# Fitting a minibinder to a bacterial helix-turn-helix protein

The surface this binder covers is mostly helical. The target, a bacterial helix-turn-helix domain-containing protein, offers a stretch rich in small nonpolar side chains, a helix end that runs into a loop, and a further helix studded with charges. The binder, 74 residues long, meets it with its first and third helices.

Target sequence: MPTDTLDRPGQRSATRCATPGLAAVVAYVQAHAGEPLTPHELARVGCMSVRTLHAAFQQALGETPMSHLRRVRLERVRAELLRGDPARVRVTDVATAWGFCHQSRFAQQYRDRFGELPSRTLRS

Starting binder: QEERSSRERIREFIRAFLRYFQAWASRGPRGSRDAENFVRRFLRENGGGLSPEQRSRAIAFLINFFAAFIRSSQ

The predicted pose of the binder on its target:
């Protein structure tokens, strides 16, 4: 426990942690981005309601939890494409593995984020 | 107005951390010593625009994040 004891929980009632468990949710997304994740599961991980989860993400990151997940997944796809052999790796297989079901939408989101199509990243 | 600008500095700091962490993690995490070195370097290079109170909150977030990430990754 990096913090003090819990002998007096009311001692800091007015200044309770602004986002207790937000770091846990963000870490969980990093570790589990390839799995099916829902707002309800993420809220459970952070020990908060879905409404509180959205508020915490908006305050700390300026985006929704599911938008954040999509951004993480795009980074993971790019990392695989950068190290992938163009003769063996298919963009659609990597995208599907990271949870992208609509390939034209994925390609647009990828290009919006990285400034190039995923096929270009693979051949780089 | 200054509180909103202060909030934006914290947001930018957290977003930058997560982008750099994602790049670092995609190479395959090495261990807690490598993670500590990454965090120390990131704070040195990116924490200068934070007030002491903001820096303390950022450090607490990073500590909790790494503890949770290690637990989630085993």
């Amino acid at each position: 426990m990096p913090t003090d004891t819990l002998d007096r929980p009311g001692q800091r009632s007015a200044t309770r942690c602004a986002t207790p468990g937000l770091a846990a949710v963000v870490a969980y997304v990093q570790a589990h981005a390839g799995e099916p994740l829902t707002p309800h599961e993420l809220a459970r991980v952070g020990c908060m309601s879905v409404r509180t989860l959205h508020a915490a993400f908006q305050q700390a990151l300026g985006e929704t939890p599911m938008s954040h997940l999509r951004r993480v997944r795009l980074e993971r796809v790019r990392a695989e494409l950068l190290r992938g052999d163009p003769a063996r790796v298919r963009v659609t297989d990597v995208a599907t593995a990271w949870g992208f079901c609509h390939q034209s939408r994925f390609a647009q989101q990828y290009r919006d984020r990285f400034g190039e199509l995923p096929s270009r990243t693979l051949r780089s | 107005q200054e509180e909103r600008s202060s909030r934006e500095r914290i947001r930018e700091f957290i977003r930058a951390f997560l982008r750099y962490f994602q790049a670092w993690a995609s190479r395959g995490p090495r261990g807690s010593r490598d993670a500590e070195n990454f965090v120390r370097r990131f704070l040195r290079e990116n924490g200068g625009g934070l007030s002491p109170e903001q820096r303390s909150r950022a450090i607490a977030f990073l500590i909790n994040f790494f503890a949770a990430f290690i637990r989630s990754s085993q």

All structures and binding effects here are computed predictions, not measurements. Each step edits the parent sequence, meaning the best design so far, and is compared with it.

## Step 1: R11Q + F21Y + S73Q

Predicted affinity is much lower. In the parent, binder Arg11 hydrogen-bonds to the backbone of target Gln58 and Gln59, Phe21 rests on target Gln30, and Ser73 grazes target Ala31. The variant has no reliable pose, and the three edits cannot be judged separately.

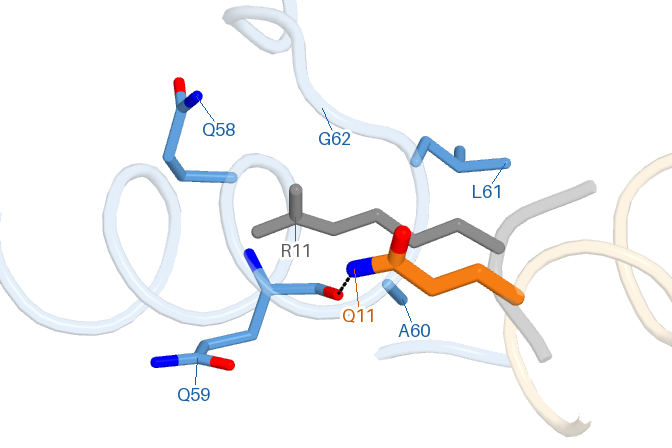
R11Q near target Gln58 to Gly62, with the old side chain gray, the new one orange and target residues blue. Here and below, any dashes link polar atoms that lie close in one sampled model; only those that persist from model to model count as bonds in the text.

## Step 2: S72M

This variant is predicted to bind more tightly and becomes the parent. Ser72, on binder helix 3, only brushes target Tyr28, Ala31 and His32. Methionine lies against target Ala24, Ala27 and Tyr28, its long, flexible side chain probably covering nonpolar surface that serine leaves open.

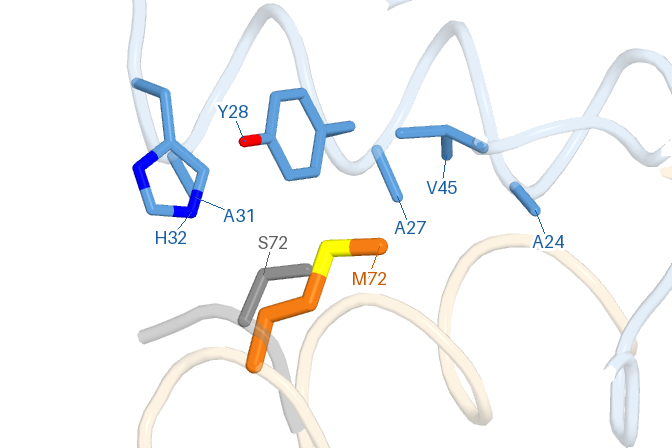
S72M beside target Ala24, Ala27 and Tyr28.

## Step 3: F69R

Predicted affinity falls sharply. Phe69, on binder helix 3, sits against target Gln30 and Ala31, whereas the arginine variant cannot be placed with confidence. A flexible, charged side chain is probably a poor substitute for a flat ring here.

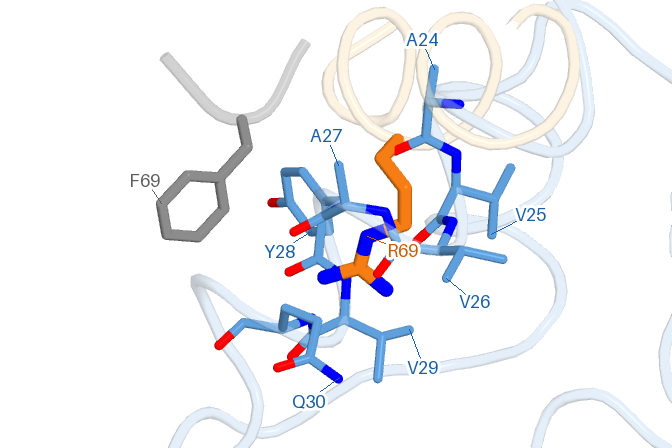
F69R laid onto the parent's pose, near target Ala27 and Gln30.

## Step 4: F65Q

The design is predicted to bind far more weakly. Binder Phe65 covers target Val26, Ala27 and Gln30, and glutamine leaves no dependable pose. Burying a polar amide against valine and alanine is the likely cost.

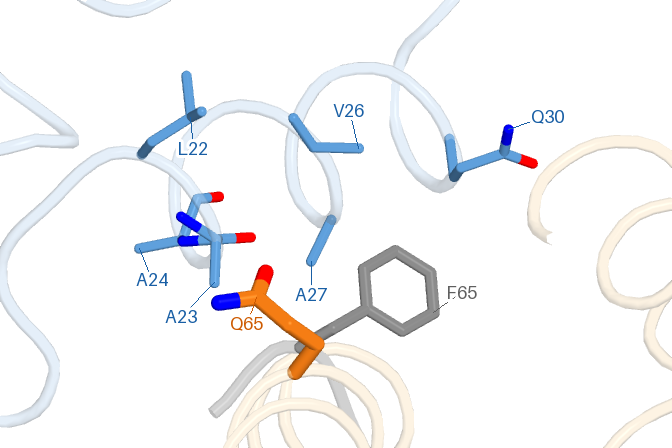
F65Q laid onto the parent's pose, near target Val26, Ala27 and Gln30.

## Step 5: R11Q + E12R + A23R

Predicted affinity is higher, and all three helix 1 edits carry forward. Binder Gln11 keeps arginine's hydrogen bonds to the backbone of target Gln58 and Gln59, and its contact with Ala60 and Leu61, but not Gly62. Position 12 has no lasting target contact before or after. Arg23 forms a salt bridge to target Glu75, which alanine could not.

That bridge may help, though no edit is isolated. Since Gln11 is tolerated here, suspicion for step 1 shifts toward F21Y or S73Q.

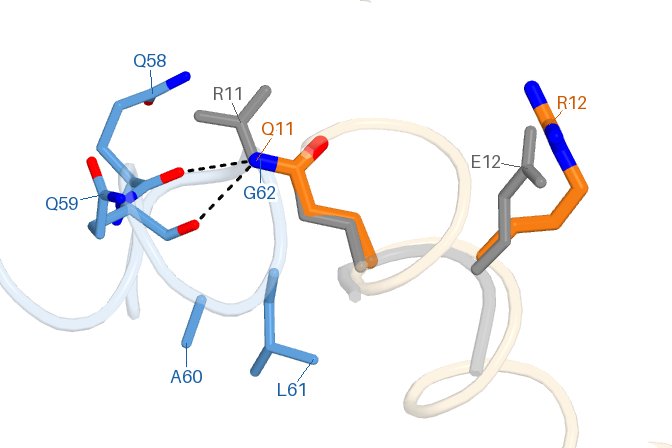
R11Q and E12R, with target Gln58 to Gly62.

## Step 6: Q11N + Q22E + F69Y

This combination is predicted to bind much more weakly. The shorter binder Asn11 holds target Gln59 and Ala60 but lets go of Gln58 and Leu61. Glu22 loses glutamine's hydrogen bond to the target Val72 backbone and puts a negative charge beside target Glu75. Tyr69 keeps phenylalanine's contacts.

Binder Ile14 and Arg15 also lose their hold on target Leu61, with Arg15 bonding to the Ala60 backbone instead. Shorter reach and charge repulsion are both plausible causes.

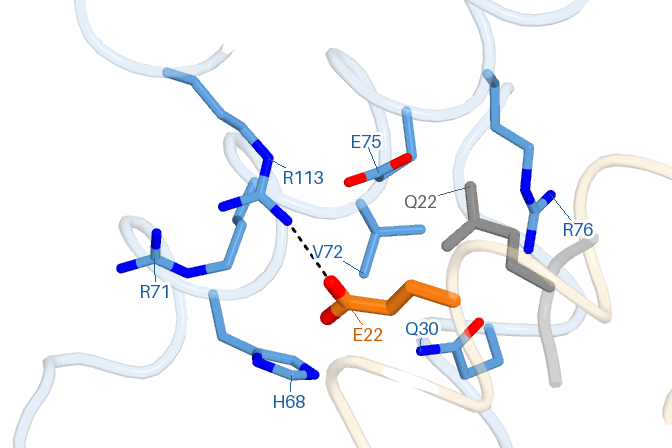
Q22E among target Val72, Glu75 and Arg76.

## Step 7: F69R

On the updated parent, predicted affinity is again far lower. Binder Phe69's contact with target Gln30 and Ala31 gives way to an uncertain pose, so the step 5 edits do not make arginine acceptable.

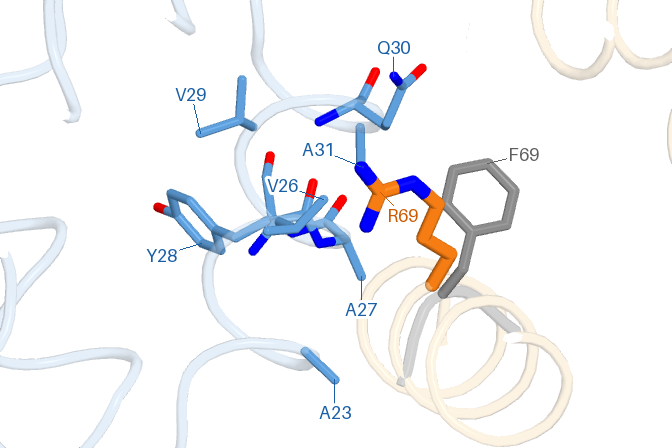
F69R laid onto the parent's pose, near target Gln30 and Ala31.

## Step 8: Q11D

Predicted affinity drops steeply, and no credible pose remains. Binder Gln11 bonds to the backbone of target Gln58 and Gln59, where a helix ends. Such ends expose carbonyl oxygens, and aspartate, being short, negative and unable to donate a hydrogen bond, probably suits them badly.

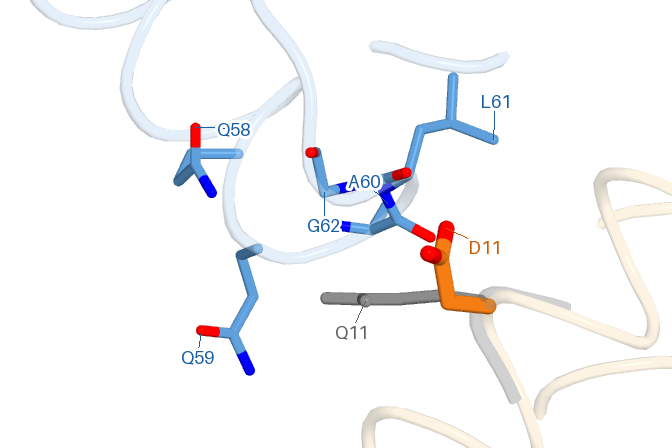
Q11D laid onto the parent's pose, near target Gln58 and Gln59.

## Step 9: R7K + S26D + F65V

The trio is predicted to bind more tightly and joins the parent sequence. Binder Lys7 keeps arginine's contact with target Gln59 and adds a hydrogen bond. Asp26 forms a salt bridge with target Arg76, where serine had no stable partner. Val65 stays on target Val26 and Ala27, trading Gln30 for Ala23.

The gain comes despite lost contacts between binder Gln11, Phe61 and Ala68 and target Ala60, Val26 and Ala24, respectively. No single edit can claim it, but together with step 4 it suggests that position 65 needs nonpolar character more than a ring.

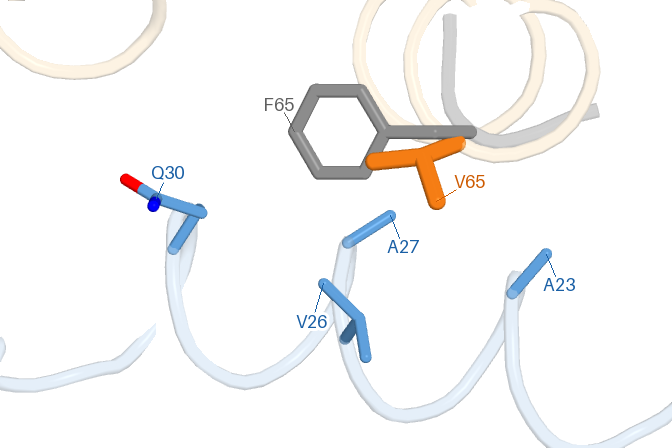
F65V against target Ala23, Val26 and Ala27.

## Step 10: R33A

Predicted affinity is lower. Neither arginine nor alanine at this binder loop position touches the target consistently, so contacts do not explain the loss.

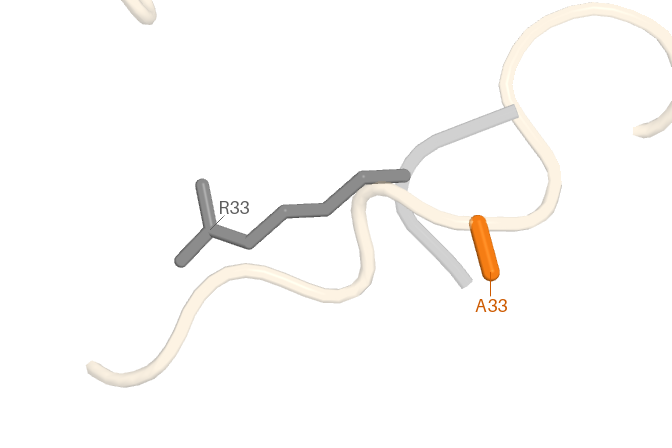
R33A, with no target residue close enough to draw.

## Step 11: N37R

Here predicted affinity is higher, and the edit is kept. Position 37, on binder helix 2, makes no lasting target contact with either side chain. Arginine favors helices more than asparagine does and might steady the fold, but that is conjecture.

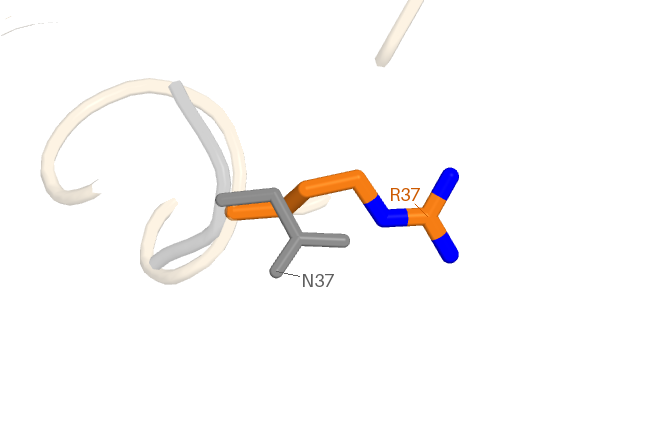
N37R, with no target residue within drawing range.

## Step 12: F21Y + G48A + F69R

The variant is predicted to bind far more weakly and has no trustworthy pose. It alters both binder rings that touch target Gln30, plus a loop glycine with no regular target contact. F69R could be enough, given steps 3 and 7.

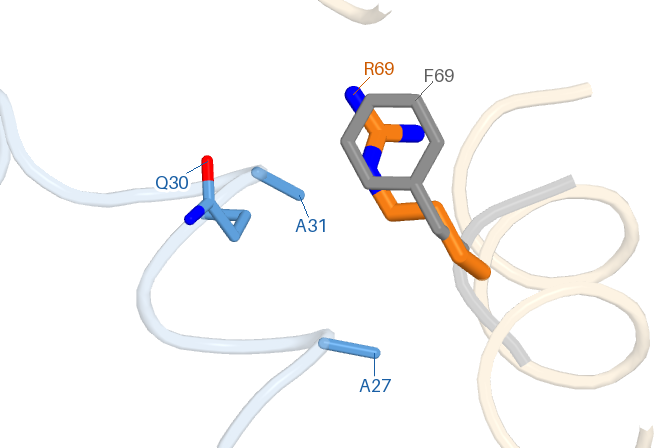
F69R laid onto the parent's pose, near target Ala27, Gln30 and Ala31.

## Step 13: R40E + S51P + F69R

Predicted affinity is much lower, again without a settled pose. Binder Arg40, on helix 2, and Ser51, in a loop, have no steady target partners in the parent. Replacing Phe69 on target Gln30 and Ala31 is the likeliest cause.

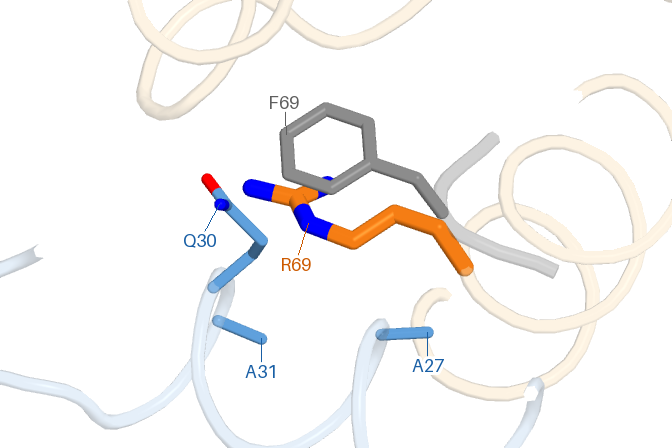
F69R with target Ala27, Gln30 and Ala31.

## Step 14: F21T

A large fall in predicted affinity follows. Binder Thr21 fails to keep the ring's contact with target Gln30. Binder Gln22 also loses its hydrogen bond to target Val72, and Asp26 its salt bridge to target Arg76. Phe21 may help seat this whole section of helix 1.

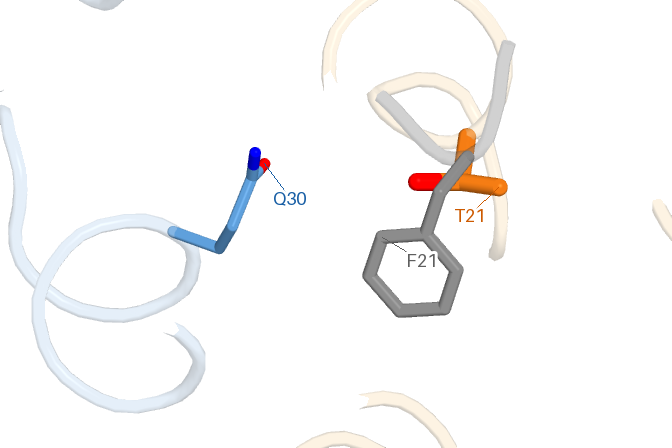
F21T beside target Gln30.

## Step 15: F21Y

Tyrosine, too, is predicted to bind much more weakly. It only skims target Gln30, and the same links from binder Gln22 and Asp26 disappear. An aromatic ring alone seems insufficient, perhaps because the added hydroxyl disturbs the fit. This edit may also have contributed in steps 1 and 12.

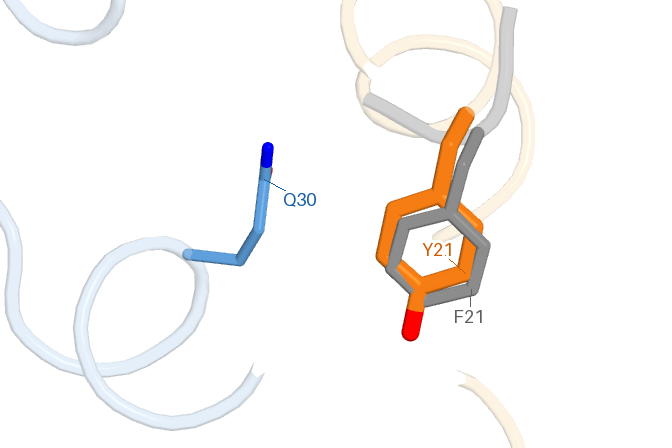
F21Y beside target Gln30.

## Step 16: Q11S + Q22F + F69L

Predicted affinity is far lower, with no convincing pose to inspect. Binder Ser11 may be too short for glutamine's backbone bonds, Phe22 lacks the amide available to bond with target Val72, and Leu69 removes the ring from target Gln30 and Ala31. Any of these could matter.

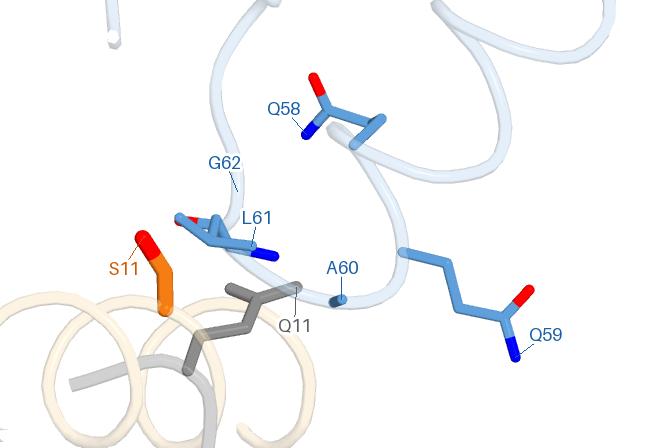
Q11S laid onto the parent's pose, near target Gln58 to Gly62.

## Step 17: Q11A + R15Y + R19E

The design is predicted to bind far more weakly. Binder Ala11 touches target Leu61 but loses the bonds to Gln58 and Gln59. Tyr15 swaps arginine's bond to the target Leu61 backbone for one to Glu63. Glu19, replacing an arginine near target Arg71 and Arg113, pairs with Arg113 but sits close to the like-charged Glu75.

The pose shifts: binder Gln22 bonds to target Arg76 instead of Val72, and the Asp26 salt bridge breaks. The new polar contacts apparently cannot repay these losses.

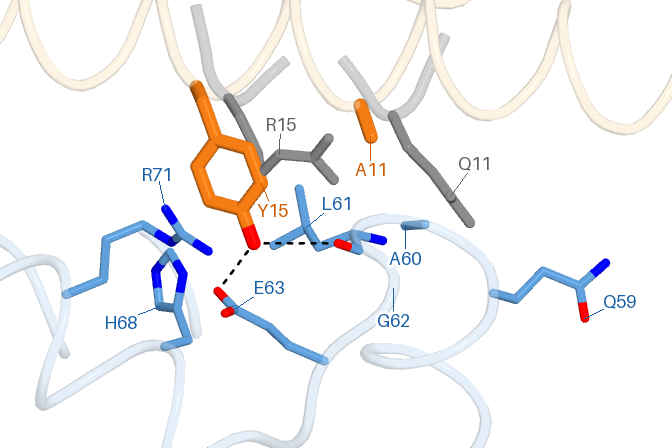
R15Y and Q11A near target Gln59, Leu61, Glu63 and Arg71.

## The resulting design

The best design is the one from step 11, carrying R7K + R11Q + E12R + A23R + S26D + N37R + F65V + S72M. Its predicted affinity is far higher than the starting binder's, and its interface is modelled with confidence. The Arg23 salt bridge from step 5 is not among its final contacts.

Final binder: QEERSSKERIQRFIRAFLRYFQRWADRGPRGSRDAERFVRRFLRENGGGLSPEQRSRAIAFLINVFAAFIRMSQ

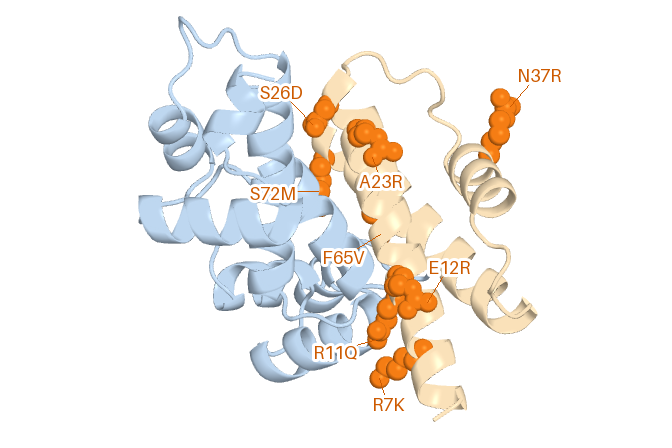
The final complex, with the target pale blue, the binder pale orange and side chains that differ from the start as orange spheres.

## What this target wants

The predictions favor nonpolar cover for the target helix from Leu22 to Ala31, supplied by binder Leu18, Phe61, Val65 and Met72. Around target Gln30 they favor phenylalanine at both binder positions 21 and 69.

At the target's helix end, they favor a long hydrogen-bond donor, glutamine or arginine, at binder position 11. Nearby, binder Lys7 meets target Gln59, while Ile14 and Arg15 hold Leu61. On the charged helix, the favored design pairs binder Gln22 with the target Val72 backbone and Asp26 with target Arg76.

In the binder, the predictions argue against aspartate at 11, threonine or tyrosine at 21, glutamine at 65, arginine at 69 and, less strongly, alanine at 33. Other short residues at 11 and glutamate near target Glu75 also look risky, although they appear only in combined edits.